Antibody recognition of a PTS EIIA type-2 domain

A site that mixes exposed hydrocarbon with polar and charged groups poses a double problem: a binder has to cover the nonpolar surface while compensating any polar group it takes out of water. The target here, a PTS EIIA type-2 domain-containing protein from an uncultured bacterium, presented such a site across its helices and the adjoining loops and strands. The binder was an antibody Fv. All structures and binding outcomes described here were computed, with no affinity measurement behind them.

Target sequence: MGSKKRVFEQAGVLFEAHLGLARSVIFDSLFAREKLGSTGLGQGVAIPHGRIKGLKQAAGAFMRLASPVPFDSPDGRPVNLLFILLVPEQATEEHLQILSELAQRFSDRAFRENLQQASDVTAVISLFQA

Starting Fv: VH: EVQLVESGGGLIQPGGSLRLSCAASGFTIGQHEMSWVRQAPGKGLEWVSVIHVEGYTFYADSVKGRFTISRDNSKNTLYLQMSSLRAEDTAVYYCARDHILYIDYWGQGTMVTVSS VL: DIQMTQSPFTLSASVGDRVTITCRASQSIGKNLNWYQQKPGKAPKLLIYAADELQSGVPSRFSGSESGTDFTLTISSLQPEDFATYYCQQKTLSSATFGQGTKVEIK

Backbone model:
């Protein structure tokens, strides 16, 4: 079963494979932000995020966990839906707009339920694009 | 139990300055977004400012450049420094704890009156 | 900026009545709408977030719904303690907007 720390380690591996960024840099940034205060939204969702030196534009990855993990969410529920957002070091209001939009999408029960039931990556992408 | 206790309100002349404090208990203030919301007598609620866990701050246009939100995590206290006060700033000021897209806890407020 | 328009401004009702309060957003906000209750002389209290999610400890007679940009707070059977002013709110990580409020009075 996973933990918050293991989730961030897996996110580091994902982003390293796709963006060429060092996984330790990604893990350290995500974990440092999370230690300031949980990024759990409630309802089984979290939006972990972190600033990455040298990153030119925001990058995101969706993760659906087989088993929910404790995330210190405000409703006490464990998390199995995560959208991990990496932002450039100099990011300001524009990146908060991205977080606001993600939080708004995840506040919709139907969107969360459709993400839980999606059978493949294509279905997931179609849900985010709708 | 989450509690938010505001203080520092009072009567001040236009152009004056005042600092409001909000003592938090039952949670760690630095781990949450925190807001100030005000309510003029007999009127509705108006958002004033927010400070994020990372330290970013945002303000309503009506107070931008005149008010500064800050916190002291070692004292578990939120502040609102108000300057260049105007009669339209007269209101009860509430300290509030945010959770991203909603406010889950409110203090009981402190009254600020700006009058000649 | 997004404007939130509540109606009615004042509503008179009797204990046991079904009460409906409406809030309209000036543009699409999805389900990003909250409801707060404020009793006279007291701070606001969160009732509903995300249009229809009931906050812990809030009686089940309160419910929320939406259709497009129109949002509704419903009290299925008004109780004496429900005399209050109700505010809708939309917020982002950098701003917030409240409706003007709806005062519910005992008829």

Heavy- and light-chain residues carry the prefixes H: and L:, and target residues have none. Numbering is sequential along each chain and follows no antibody convention.

In the starting model, H:V53 and H:E54 of CDR-H2 met target R33, while H:Y56, H:F58 and L:L93 gathered around L96. In CDR-H3, H:H99 and H:I100 lay against loop residue L41, and H:L101 against A103 and Q104. L:D52 and L:E53 formed salt bridges with R109, the latter also with R112. This design served as the current lead until a variant bettered it.

The first trial, H:E54L/L:L93E, was strongly disfavored by the calculation. H:E54 had formed a salt bridge with R33 and a hydrogen bond to H49, and L:L93 had rested on L96 and L99. The variant could not be placed reliably, so its contacts were unknown. Either removing a paired charge or bringing a charge beside leucines could have been responsible.

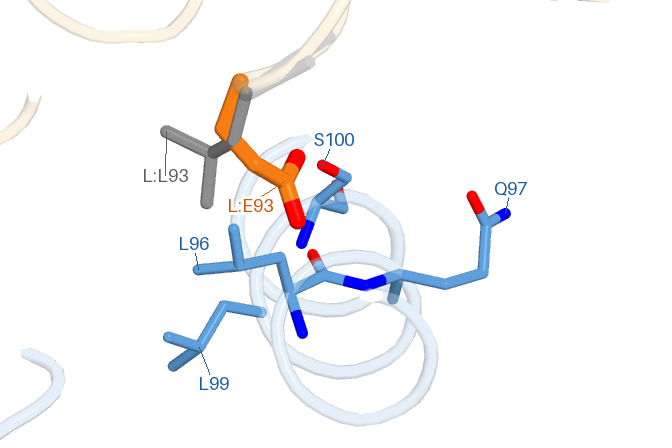
L:L93E is overlaid on the earlier design's pose near L96, Q97, L99 and S100, with the old side chain gray, the new one orange and target residues blue. Only one of the repeated predictions is pictured each time, with dashes for its possible hydrogen bonds; the text goes by what most predictions agree on, which may be fewer bonds.

With L:G30R, predicted affinity rose. The CDR-L1 glycine had only grazed Q104, whereas arginine lay against R105. The added contact apparently outweighed both the proximity of like charges and the loss of the L:I29 backbone hydrogen bond to Q104 and the H:Q31 contact with L36. The variant became the current lead.

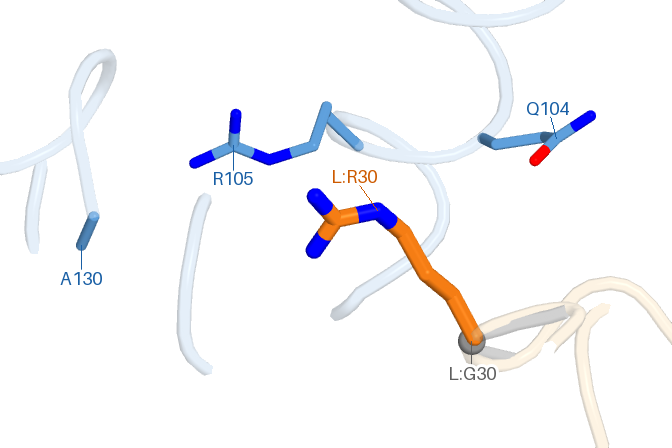
L:G30R is shown with target Q104, R105 and A130.

L:S94L increased predicted affinity again and was kept. Serine at this CDR-L3 position had made no lasting contact, but leucine reached E93, L96 and Q97 on the target helix, probably extending the nonpolar cover around L96. Nearby, H:Y56 gained contact with T92, and L:L93 no longer packed against S100.

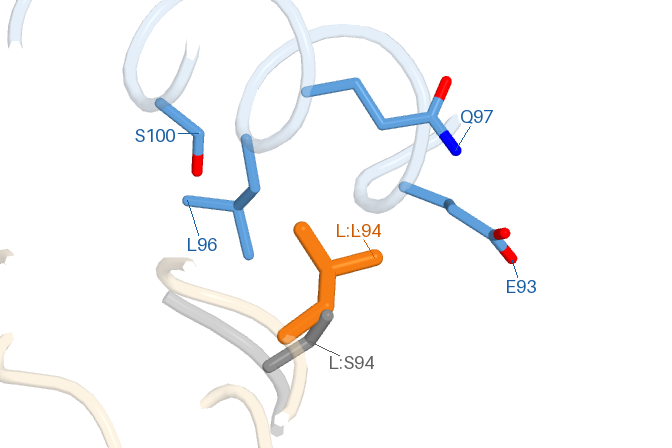
L:S94L is shown with target E93, L96, Q97 and S100.

The pair H:Y56F/L:L94D was expected to give a weaker binder. Phenylalanine still touched T92 and L96 but lacked the hydroxyl that had bonded to R51. Aspartate lost the leucine's hold on the helix, and hydrogen bonds from H:H99 to L41 and from L:L93 to S100 also disappeared. The trial could not apportion the cost between the replacements.

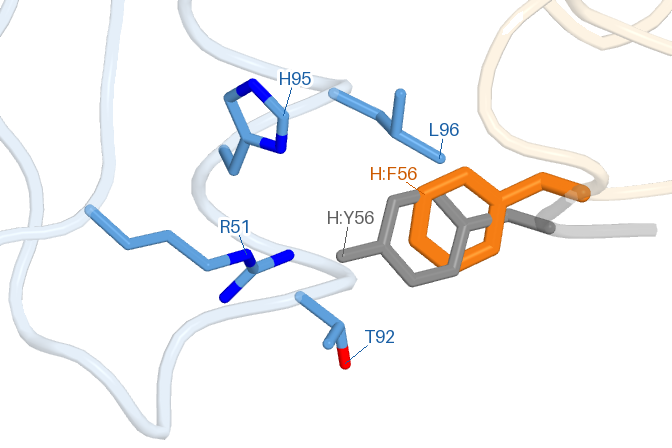
H:Y56F is shown with target R51, T92, H95 and L96.

H:Q31K left predicted affinity essentially unchanged and was not adopted. Glutamine and lysine both leaned on G37 from CDR-H1, and the new charge found no partner.

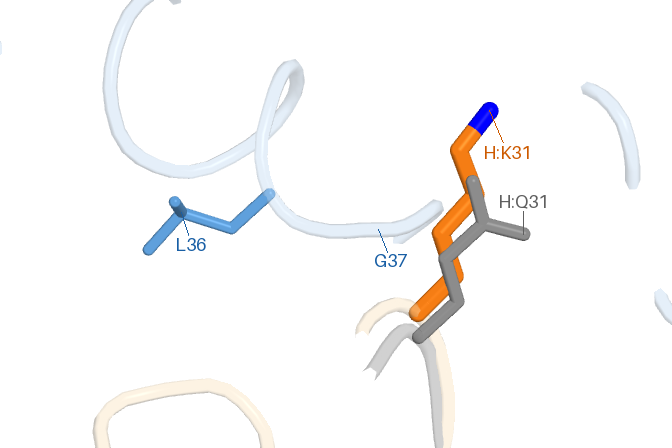
H:Q31K is shown with target L36 and G37.

The calculation favored H:G30P/H:I100Y. Proline, like the glycine before it, merely brushed L36. Tyrosine preserved the isoleucine's contact with L41, reached A103 and formed a hydrogen bond to the T39 backbone, while L:L93 regained its packing against S100. A ring spanning loop and helix offered the more visible explanation, although proline might have helped by stiffening CDR-H1. Both replacements entered the current lead.

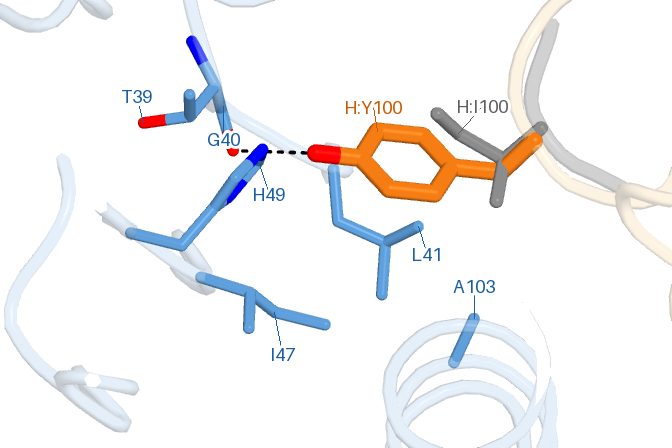
H:I100Y is shown with target T39, G40, L41, I47, H49 and A103.

Predicted affinity fell sharply with H:Y100M/L:T92K. Methionine retained L41 but gave up A103 and the bond to T39. Lysine, like threonine, scarcely reached S100 and Q104. Although CDR-H2 gained contacts, L:L93 lost L99, and L:L94 lost E93 and Q97. The missing tyrosine, a disturbance of CDR-L3 by lysine, or both may have caused the decline.

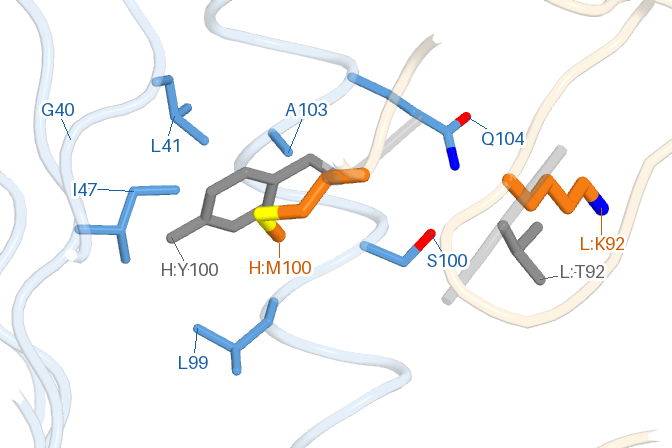
H:Y100M/L:T92K is shown with target residues including L41, L99, S100, A103 and Q104.

L:R30D/L:T92I was expected to be a much weaker binder. Arginine had lain against R105, and threonine had been at the fringe of the interface. Aspartate might have seemed a natural partner for R105, but no dependable binding geometry emerged, leaving the cause unresolved.

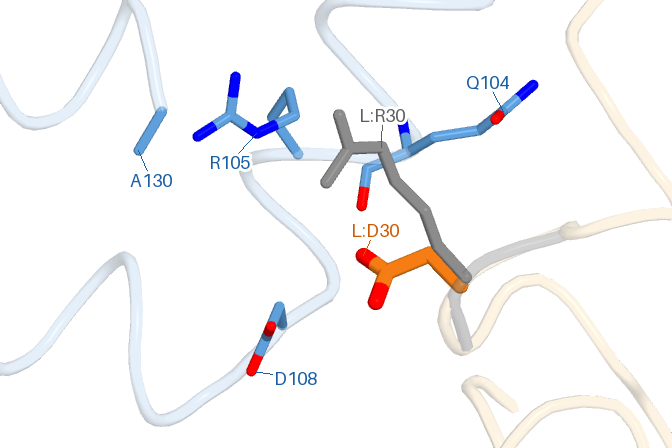
L:R30D is overlaid on the earlier design's pose near target Q104, R105, D108 and A130.

H:Y56D made no appreciable difference to predicted affinity. In the current lead, tyrosine bonded to R51 and covered T92, H95 and L96, all of which aspartate only skimmed. The contacts did not explain why this loss was tolerated.

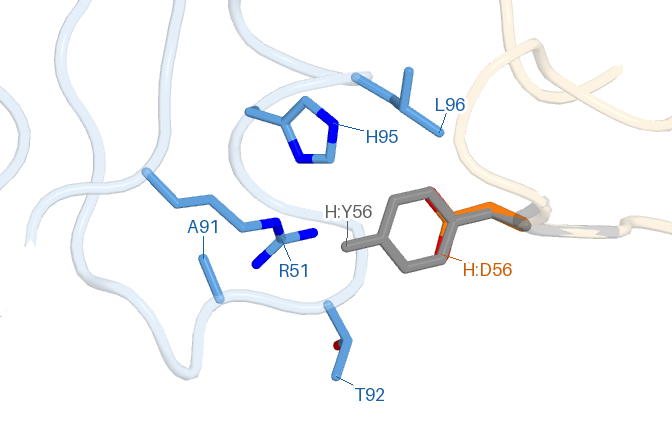
H:Y56D is shown with target R51, A91, T92, H95 and L96.

H:Y56S was likewise neutral in the calculation, and tyrosine stayed. Serine kept only a glancing contact with L96, which H:H52 now also met, while H:E54 lost its packing against R33. Since an uncharged side chain did as well as aspartate, neither the ring nor an interaction with R51 seemed essential. By inference, L:L94D was the likelier liability in the earlier pair containing H:Y56F.

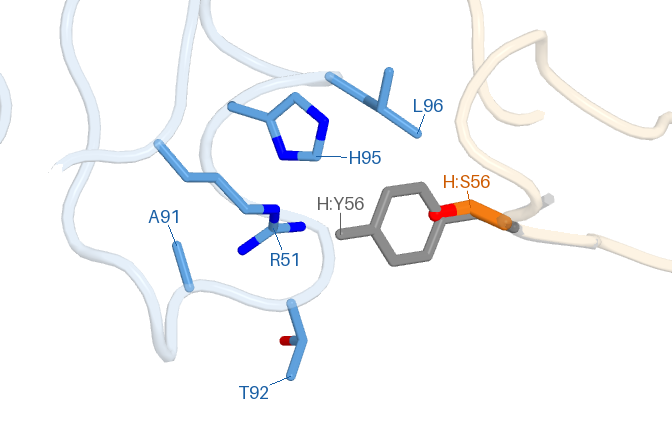
H:Y56S is shown with target R51, A91, T92, H95 and L96.

With H:L101E, predicted affinity decreased. Glutamate maintained the leucine's contacts with A103 and Q104 and added a hydrogen bond to S100, and L:R30 gained one to the A130 backbone. However, the L:Y49 hydrogen bond to Q43 and the L:D52 salt bridge to R109 were lost. The new bonds probably could not repay those losses and the cost of stripping water from a carboxylate.

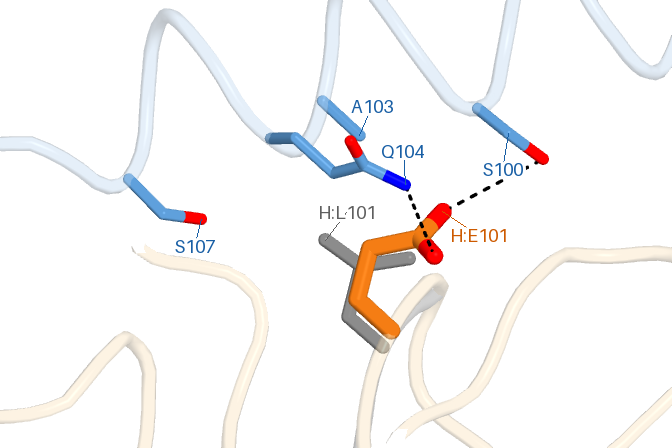
H:L101E is shown with target S100, A103, Q104 and S107.

H:V53G was disfavored by the calculation. Valine had fitted against R33 and L36, whereas glycine hardly reached L36. H:Q31 picked up contact with that leucine, but H:Y100 lost T39 and A103. The valine thus appeared to provide local packing and perhaps to help seat CDR-H3.

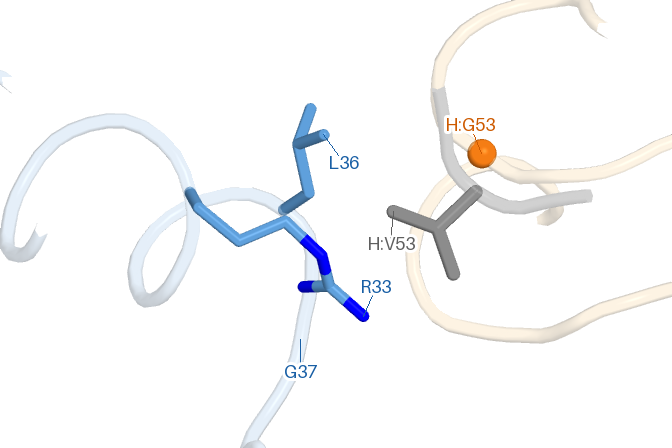
H:V53G is shown with target R33, L36 and G37.

Predicted affinity also fell when L:L93E was tried alone. Glutamate preserved the contacts with L96 and S100, including the backbone hydrogen bond, but lost L99, and H:Y56 parted from H95. A carboxylate evidently suited this leucine patch less well than hydrocarbon did. The drop was smaller than in the first trial, hinting that H:E54L had also been costly, though the parent designs differed.

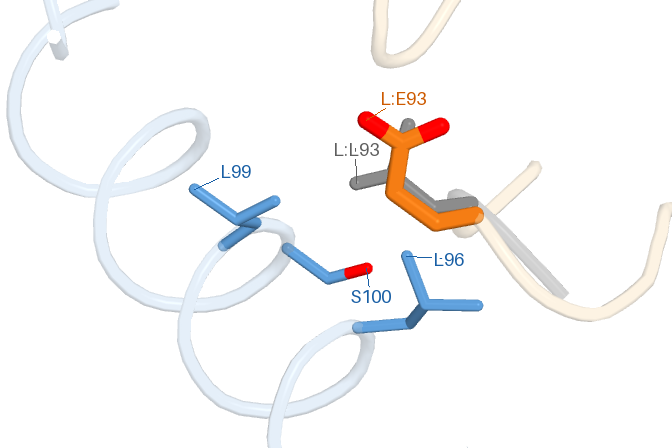
L:L93E is shown with target L96, L99 and S100.

H:E54R/L:T92H produced a large decrease in predicted affinity. In the current lead, H:E54 touched R33 without its original salt bridge. Arginine kept that contact but placed positive charge near both R33 and R51. Histidine gained a hydrogen bond to S100 that threonine had lacked, while H:Y100 lost its bond to T39 and L:L94 lost E93. Repulsion was a plausible cause, but its effect could not be separated from that of the histidine.

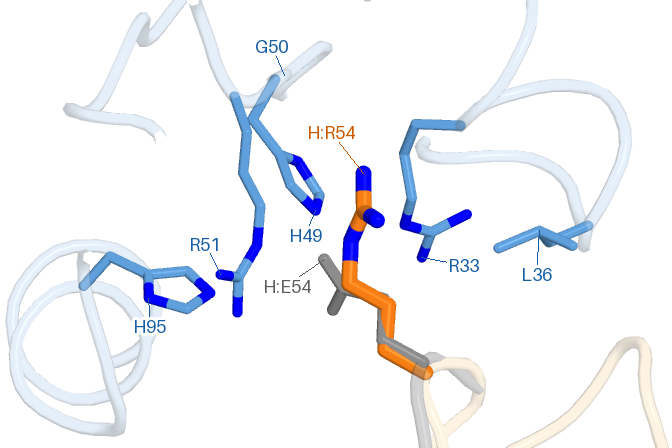
H:E54R is shown with target residues including R33, H49, R51 and H95.

The best design overall therefore carried H:G30P/H:I100Y/L:G30R/L:S94L. It was expected to be a much stronger binder than the starting Fv, and its interface was modelled with confidence.

Final Fv: VH: EVQLVESGGGLIQPGGSLRLSCAASGFTIPQHEMSWVRQAPGKGLEWVSVIHVEGYTFYADSVKGRFTISRDNSKNTLYLQMSSLRAEDTAVYYCARDHYLYIDYWGQGTMVTVSS VL: DIQMTQSPFTLSASVGDRVTITCRASQSIRKNLNWYQQKPGKAPKLLIYAADELQSGVPSRFSGSESGTDFTLTISSLQPEDFATYYCQQKTLLSATFGQGTKVEIK

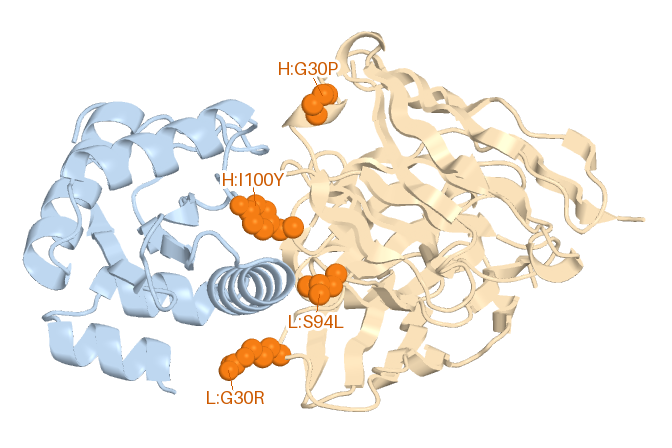
The whole final complex is shown with the target pale blue, the binder pale orange and the side chains that differ from the start as orange spheres.

Taken together, the predictions favored nonpolar cover of the target helix from E93 to Q104, supplied by L:L93, L:L94 and H:L101, with H:V53 against R33 and L36. They also favored arginine at L:30 alongside R105, and tyrosine at H:100 bridging T39, L41 and A103, introduced together with proline at H:30. The contacts of H:H99 with L41 and of L:D52 and L:E53 with R109 persisted, although these positions were never varied. H:31 and H:56 tolerated the single replacements tried. The calculations argued against acidic residues in place of the helix-facing leucines and against glycine at H:53. Replacing H:E54 or L:T92 always accompanied a steep predicted loss, but only in paired trials, so keeping glutamate and threonine there was the cautious choice.